# Side-chain replacements in a minibinder against a Lactobacillaceae phage protein

The target is a phage protein from Lactobacillaceae, possibly a single domain of it.

Target sequence: MKYTSFEKETLIEALELLFDKRGLNYLHQDDNGTYYPQNPDAPDEETPWDEPYDAKTANTISSLIEKLSE

Starting binder sequence: SRVPTWKELQLFFNDVKKALKKEDAEAMIRALRDYLPSVKNPEARRAIEEMIERVPDVIRLSKAEKREVLGEFYRVVRRGWREDVAVALRAAEQ

Modelled complex:
Amino acid sequence: MKYTSFEKETLIEALELLFDKRGLNYLHQDDNGTYYPQNPDAPDEETPWDEPYDAKTANTISSLIEKLSE
Amino acid sequence: SRVPTWKELQLFFNDVKKALKKEDAEAMIRALRDYLPSVKNPEARRAIEEMIERVPDVIRLSKAEKREVLGEFYRVVRRGWREDVAVALRAAEQ
């Protein structure tokens, strides 16, 4: 199924908002731009490390945006 | 003059973050200058140009202030990237 340019624009904006709402801007990337679990500044006391799902979410968002912006 | 991919944008931000963490002004300026030609959005171009001028001051900020300044910079440049992508997507539909 193909999306129109407006649908793609809307989806990209929604994905950027999700990235911001999930607080993913703290994540570091390797030399290929891939997010990975790391960083001793992990969130609250219950998750002292950078949680694996944050990196997975960031990489999923990045992959979707890449496909939509092609 | 192709619009950068999302990955290329994120690698750019990563380069700037690493240079600032090391307080390497020359590396930071180089990363900013290397990326600037691929940016069409006027607000994003201005933000990058202003950051280049601010590098000597920004490297002297506290860790918290650096994070705040980079956060705002990142948001402005990413919004500009999204607008550049929107233009490219609409053009591709023709």
């Amino acid at each position: 199924m193909k999306y129109t340019s407006f649908e793609k624009e809307t989806l990209i904006e929604a994905l950027e908002l999700l990235f911001d709402k999930r607080g993913l801007n703290y994540l570091h990337q390797d030399d290929n731009g891939t997010y990975y679990p790391q960083n001793p500044d992990a969130p609250d006391e219950e998750t002292p490390w950078d949680e694996p799902y944050d990196a997975k979410t960031a990489n999923t968002i990045s992959s979707l945006i890449e496909k939509l912006s092609e | 003059s192709r619009v950068p991919t999302w990955k290329e944008l994120q690698l750019f931000f990563n380069d700037v973050k690493k240079a600032l963490k090391k307080e390497d002004a020359e590396a930071m300026i180089r990363a900013l200058r290397d990326y600037l030609p691929s940016v069409k959005n006027p607000e994003a171009r201005r933000a990058i140009e202003e950051m280049i001028e601010r590098v000597p001051d920004v490297i002297r900020l506290s860790k918290a202030e650096k994070r705040e300044v980079l956060g705002e910079f990142y948001r402005v440049v990413r919004r500009g990237w999204r607008e550049d992508v929107a233009v490219a997507l609409r053009a591709a539909e023709q």

All structures and binding outcomes here are computational predictions, and none has been measured experimentally.

1. For binding to the target, V55A is predicted to be neutral. Position 55 lies in the binder's third helix, and neither valine nor the smaller alanine makes a steady contact with the target. The parent sequence is retained.

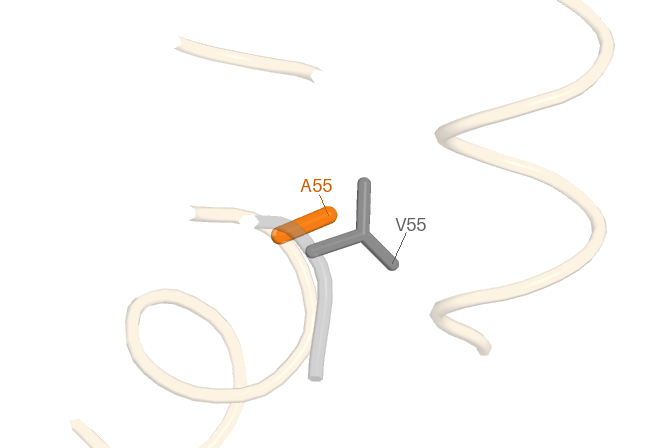
Close-up of V55A, with the old side chain in gray and the new in orange; target residues, blue in these close-ups, are too distant to appear here. In every panel, a dashed line is a polar contact in that particular model; the text goes by what most predictions agree on, which may be fewer bonds.

2. The interface after R78Y and L89I, both in the fourth helix, is predicted to be far less stable. In the parent sequence, Arg78 forms salt bridges with target Glu16 and Asp20, while Leu89 rests against target Lys8. The variant cannot be placed confidently on the target and is discarded. Losing the positive charge is a plausible cause, but the effect of branching the side chain at 89 cannot be separated from it.

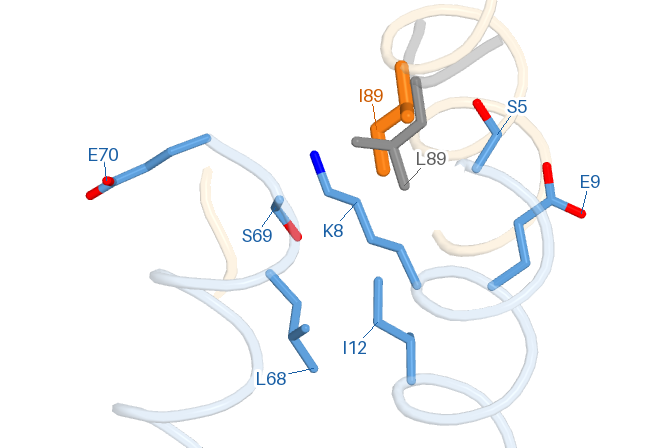
Close-up of L89I, with target residues including Lys8, Glu9, Ile12 and Leu68.

3. In silico, the affinity of the variant with L11E and A86E declines relative to the parent sequence. Leu11, in the first helix, lies against target loop residues Asn32 and Gly33, and Ala86, in the fourth, against target Glu9. No reliable binding arrangement emerges, and neither replacement is kept. Both add negative charge near acidic target residues, so either might introduce repulsion.

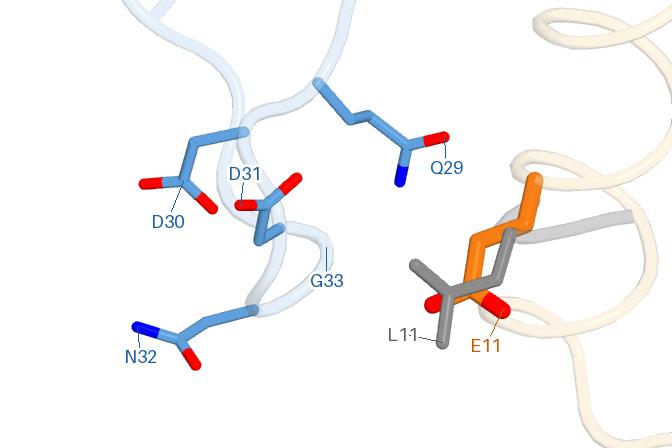
Close-up of L11E, with the target segment from Gln29 to Gly33.

4. Taken together, R90E and E93S amount to a predicted setback. Near the end of the fourth helix, Arg90 pairs with target Glu9, while Glu93 hydrogen-bonds to target Ser5 and touches Thr4. The variant's position on the target is uncertain, and it is dropped. Reversing the charge at 90 could repel Glu9, and serine at 93 may be too short to reach its partners.

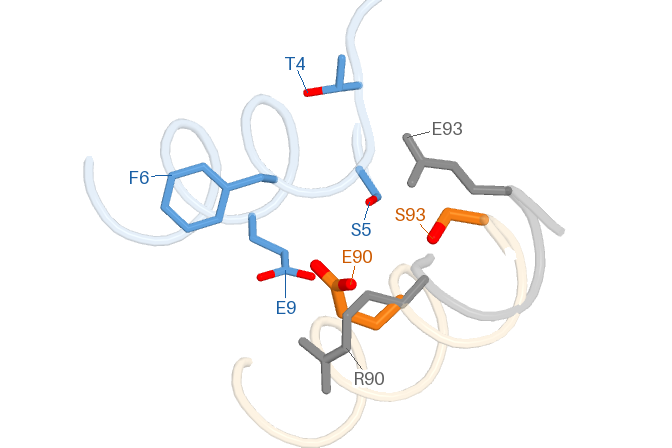
Close-up of R90E and E93S, with target Thr4, Ser5, Phe6 and Glu9.

5. Compared with the parent sequence, the variant with N14Q and V85L has stronger predicted binding. In the first helix, Gln14 keeps the hydrogen bond that asparagine makes to the backbone of target Gln29, while binder Leu11 takes over the packing against that residue. In the fourth helix, Leu85 meets target Ile12, whereas valine meets Ser69. This hydrophobic pairing may help, but neither replacement is tested alone, and hydrogen bonds from binder Trp6, Lys7 and Gln10 are lost. The variant becomes the parent sequence.

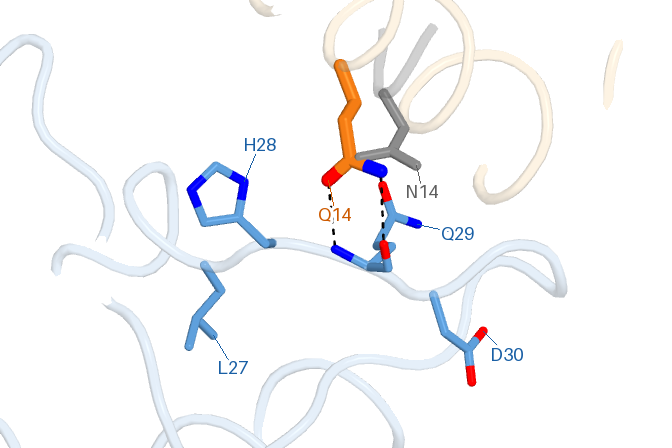
Close-up of N14Q, with target Leu27, His28, Gln29 and Asp30.

6. When introduced into this binder, Q14E improves predicted binding. Glutamate preserves the bond to the target's Gln29 backbone and also packs against and hydrogen-bonds to target His28. A carboxylate is a good acceptor for a histidine donor, which may explain the gain. Binder Trp6 and Lys7 recover their bonds to target Ser62 and Glu66, although Leu85 loses its contact with target Ile12. Glu14 is carried forward.

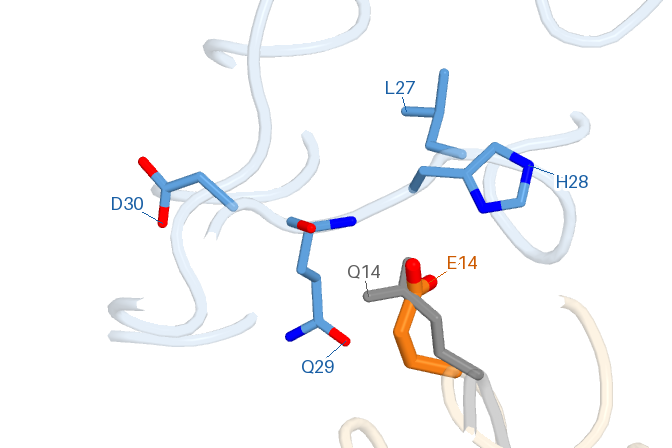
Close-up of Q14E, with the target loop from Leu27 to Asp30.

7. For binding to the target, R78Q is predicted to be severely detrimental. Arginine forms salt bridges with target Glu16 and Asp20 and now also a hydrogen bond with Asn25, whereas the shorter, uncharged glutamine only grazes Glu16. Binder Arg67 also loses its hold on target Tyr26 and Asp41. This single replacement suggests that the acidic patch needs a positive partner, and Arg78 stays.

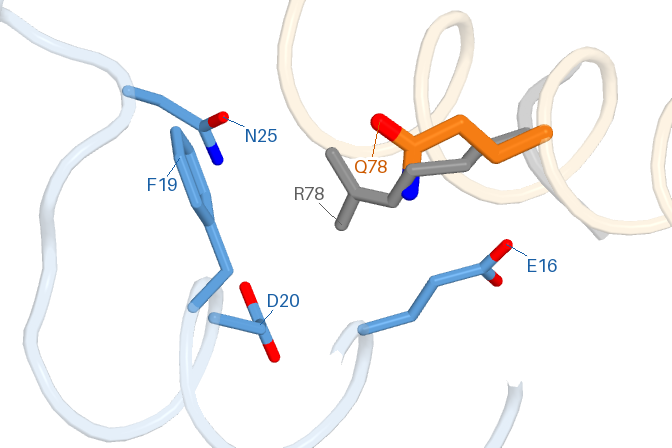
Close-up of R78Q, with target Glu16, Phe19, Asp20 and Asn25.

8. The modelled interface after G71R and R78V is about as stable as before. Val78 retains only the packing against target Glu16. However, Arg71, two helical turns earlier, replaces a glycine that scarcely reaches the target, and it forms a salt bridge with target Asp20 and rests against Asn25. The new arginine appears to compensate for the old, suggesting that the charge can come from another position. The parent sequence is unchanged.

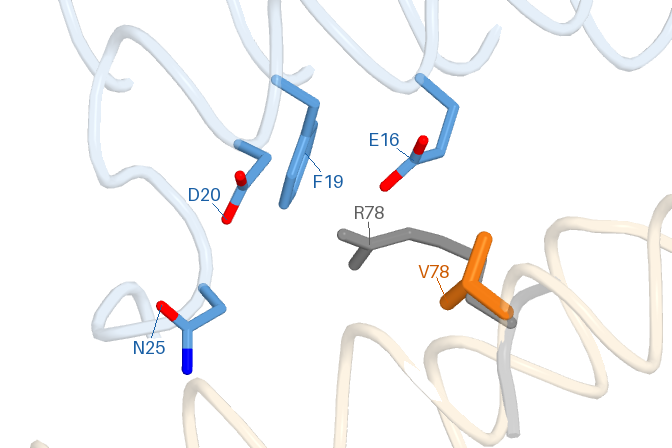
Close-up of R78V, with target Glu16, Phe19, Asp20 and Asn25.

9. In silico, the W6S variant's affinity falls far below that of the parent sequence. Trp6, in the first helix, lies against target Glu16, Phe19, Ser62 and Ile65 and hydrogen-bonds to Ser62. With serine, no dependable model of the complex is obtained. The large indole ring probably anchors the binder on a partly hydrophobic surface that serine cannot cover, and it is retained.

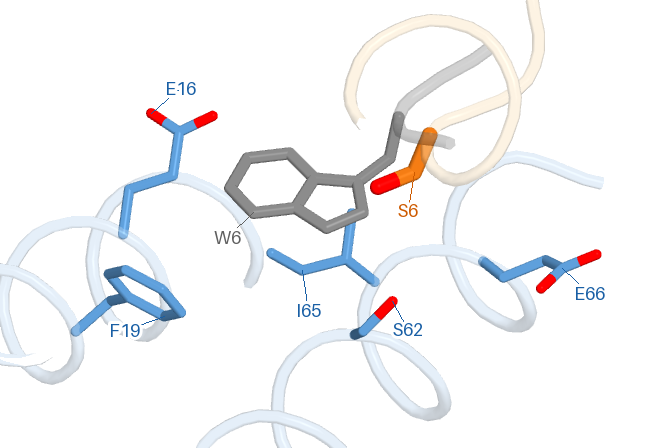
Close-up of W6S, with target Glu16, Phe19, Ser62, Ile65 and Glu66.

10. The prediction for E14R is a major setback. Arginine gives up glutamate's contacts with target His28 and reaches along the loop to the Asp30 backbone and a salt bridge with Asp31. Meanwhile, binder Lys17 loses its bonds to the backbone of target Asn25 and Leu27. The new salt bridge seems a poor exchange for this grip on the loop, and Glu14 remains.

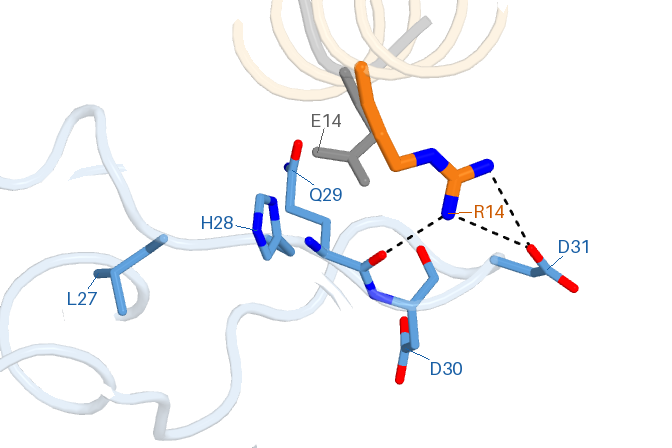
Close-up of E14R, with the target loop from Leu27 to Asp31.

11. Against the parent sequence, K7L gives much weaker predicted binding. The first-helix backbone still bonds to target Glu66, but leucine cannot reproduce lysine's hydrogen bond to the backbone of target Asn32. Neighbouring binder Trp6 also loses its packing against target Glu16 and Phe19, so Lys7 may help to seat that anchor. The variant is set aside.

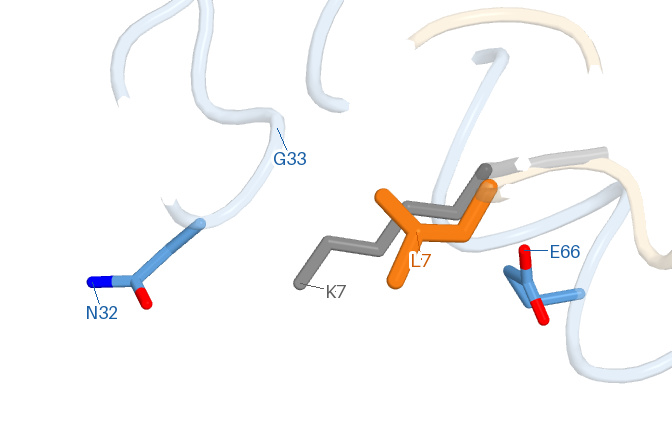
Close-up of K7L, with target Asn32, Gly33 and Glu66.

12. When introduced into the fourth helix, Y74R impairs predicted binding. Both side chains lie against target Asn25, so the local contacts do not explain the decline. Further away, binder Lys17 loses its bonds to the target loop, and Trp6 its bond to target Ser62. The added charge finds no acidic partner, and the replacement is not kept.

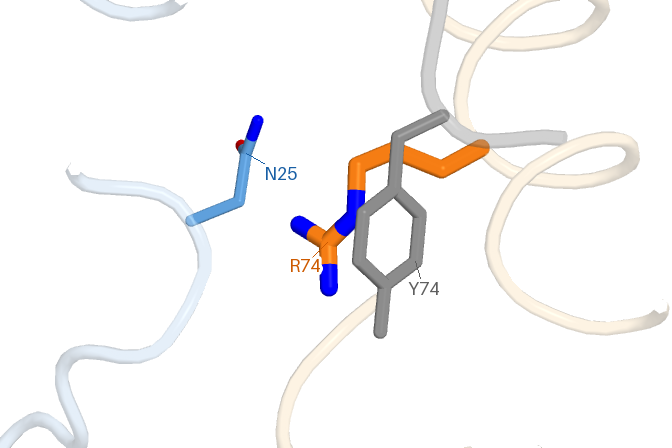
Close-up of Y74R, with target Asn25.

13. For binding to the target, K63I with G71R is predicted to be detrimental. Lys63, early in the fourth helix, packs against target Asp41 and bonds to its backbone, whereas isoleucine only brushes Glu46. With Arg78 still present, Arg71 hardly reaches target Asp20, perhaps because that partner is already occupied. Binder Arg67 also loses contact with target Tyr26. Neither replacement can be blamed alone, and both are dropped.

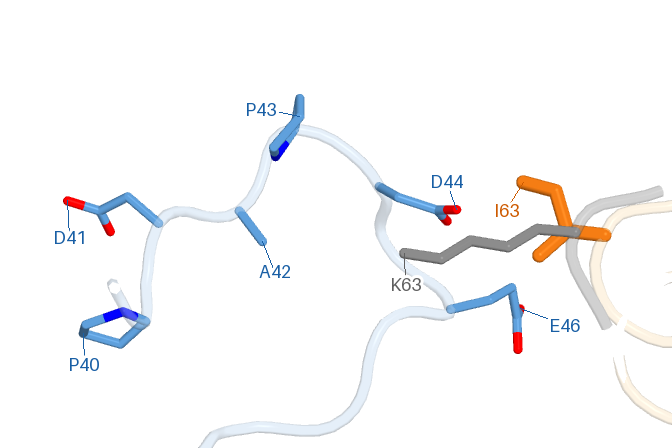
Close-up of K63I, with nearby target residues including Pro40, Asp41 and Glu46.

14. The interface after R67I is predicted to be less stable. Arg67, in the fourth helix, packs against and hydrogen-bonds with target Tyr26 and forms a salt bridge with Asp41. Isoleucine makes no lasting contact, and binder Lys63 also loses its bond to Asp41. Both length and charge appear useful for spanning these loop residues, and the parent sequence stands.

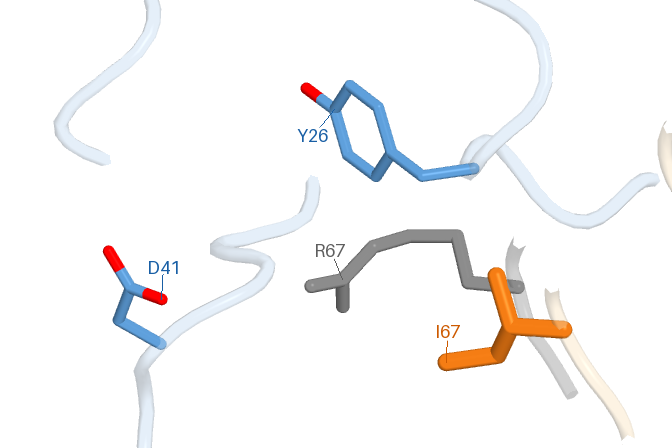
Close-up of R67I, with target Tyr26 and Asp41.

15. In silico, the Y74M variant's affinity improves over that of the parent sequence. Methionine keeps tyrosine's contact with target Asn25 and extends the packing to Tyr26, while binder Lys17 gains contact with target His28. A flexible, nonpolar chain may fit this loop better than either a rigid ring or a charged arginine. The variant becomes the parent sequence.

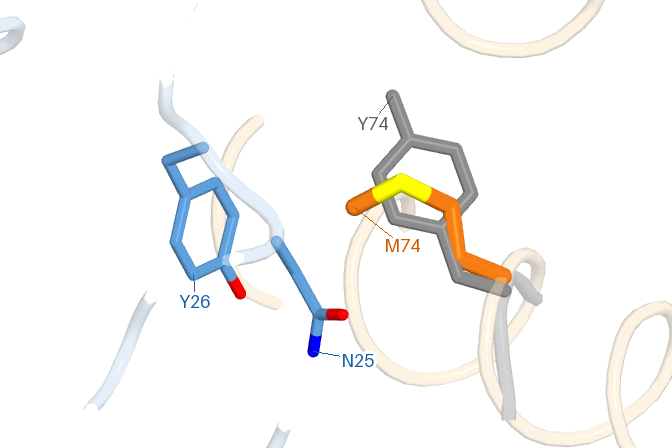
Close-up of Y74M, with target Asn25 and Tyr26.

16. Combined, E14H and R78K are a large predicted setback. His14 contacts target Gln29 instead of His28, and binder Lys17 also loses His28. Lys78 preserves the salt bridge to target Asp20 and the bond to Asn25, but not the salt bridge to Glu16, perhaps because an amine spans less than a guanidinium group. Either change could be responsible, and neither is adopted.

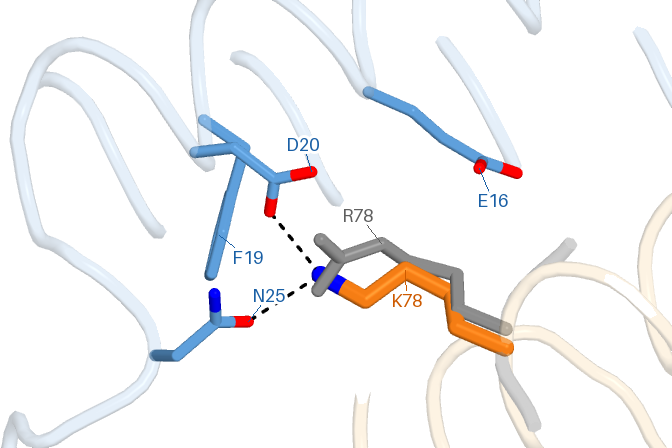
Close-up of R78K, with target Glu16, Phe19, Asp20 and Asn25.

The best design is variant 15, which differs from the start by N14E, Y74M and V85L. It is predicted to bind far better than the starting binder, and its interface is modelled with confidence.

Final binder sequence: SRVPTWKELQLFFEDVKKALKKEDAEAMIRALRDYLPSVKNPEARRAIEEMIERVPDVIRLSKAEKREVLGEFMRVVRRGWREDLAVALRAAEQ

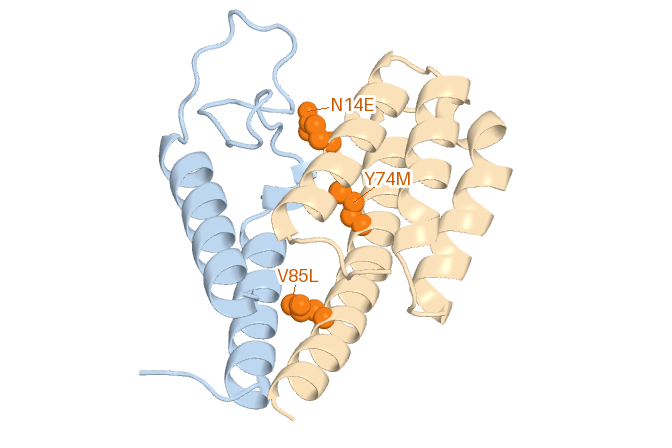
The final complex, with the target in pale blue, the binder in pale orange and the side chains that differ from the start as orange spheres.

The predictions favor a binder that engages this target through its first and fourth helices. In the first, they favor a large aromatic anchor, Trp6, against target Phe19 and Ile65, a lysine at 7 to reach the Asn32 backbone, and a glutamate at 14 facing His28. Binder Lys17 bonds to the backbone of the same loop, though it is never varied.

In the fourth helix, they favor a flexible, nonpolar methionine at 74 against target Asn25 and Tyr26, and long, positive side chains opposite the target's acids. Arg78 serves Glu16 and Asp20, and Arg67 serves Asp41. Binder Arg75, Arg82 and Arg90 add further salt bridges, while Trp81, Leu85 and Leu89 provide packing, but none of these is tested alone.

The predictions disfavor shrinking Trp6, placing branched nonpolar residues at 7 or 67, introducing arginine at 14 or 74, and removing Arg78 without a substitute charge nearby. Less certainly, because the evidence comes from paired replacements, they disfavor acidic side chains opposite target Glu9.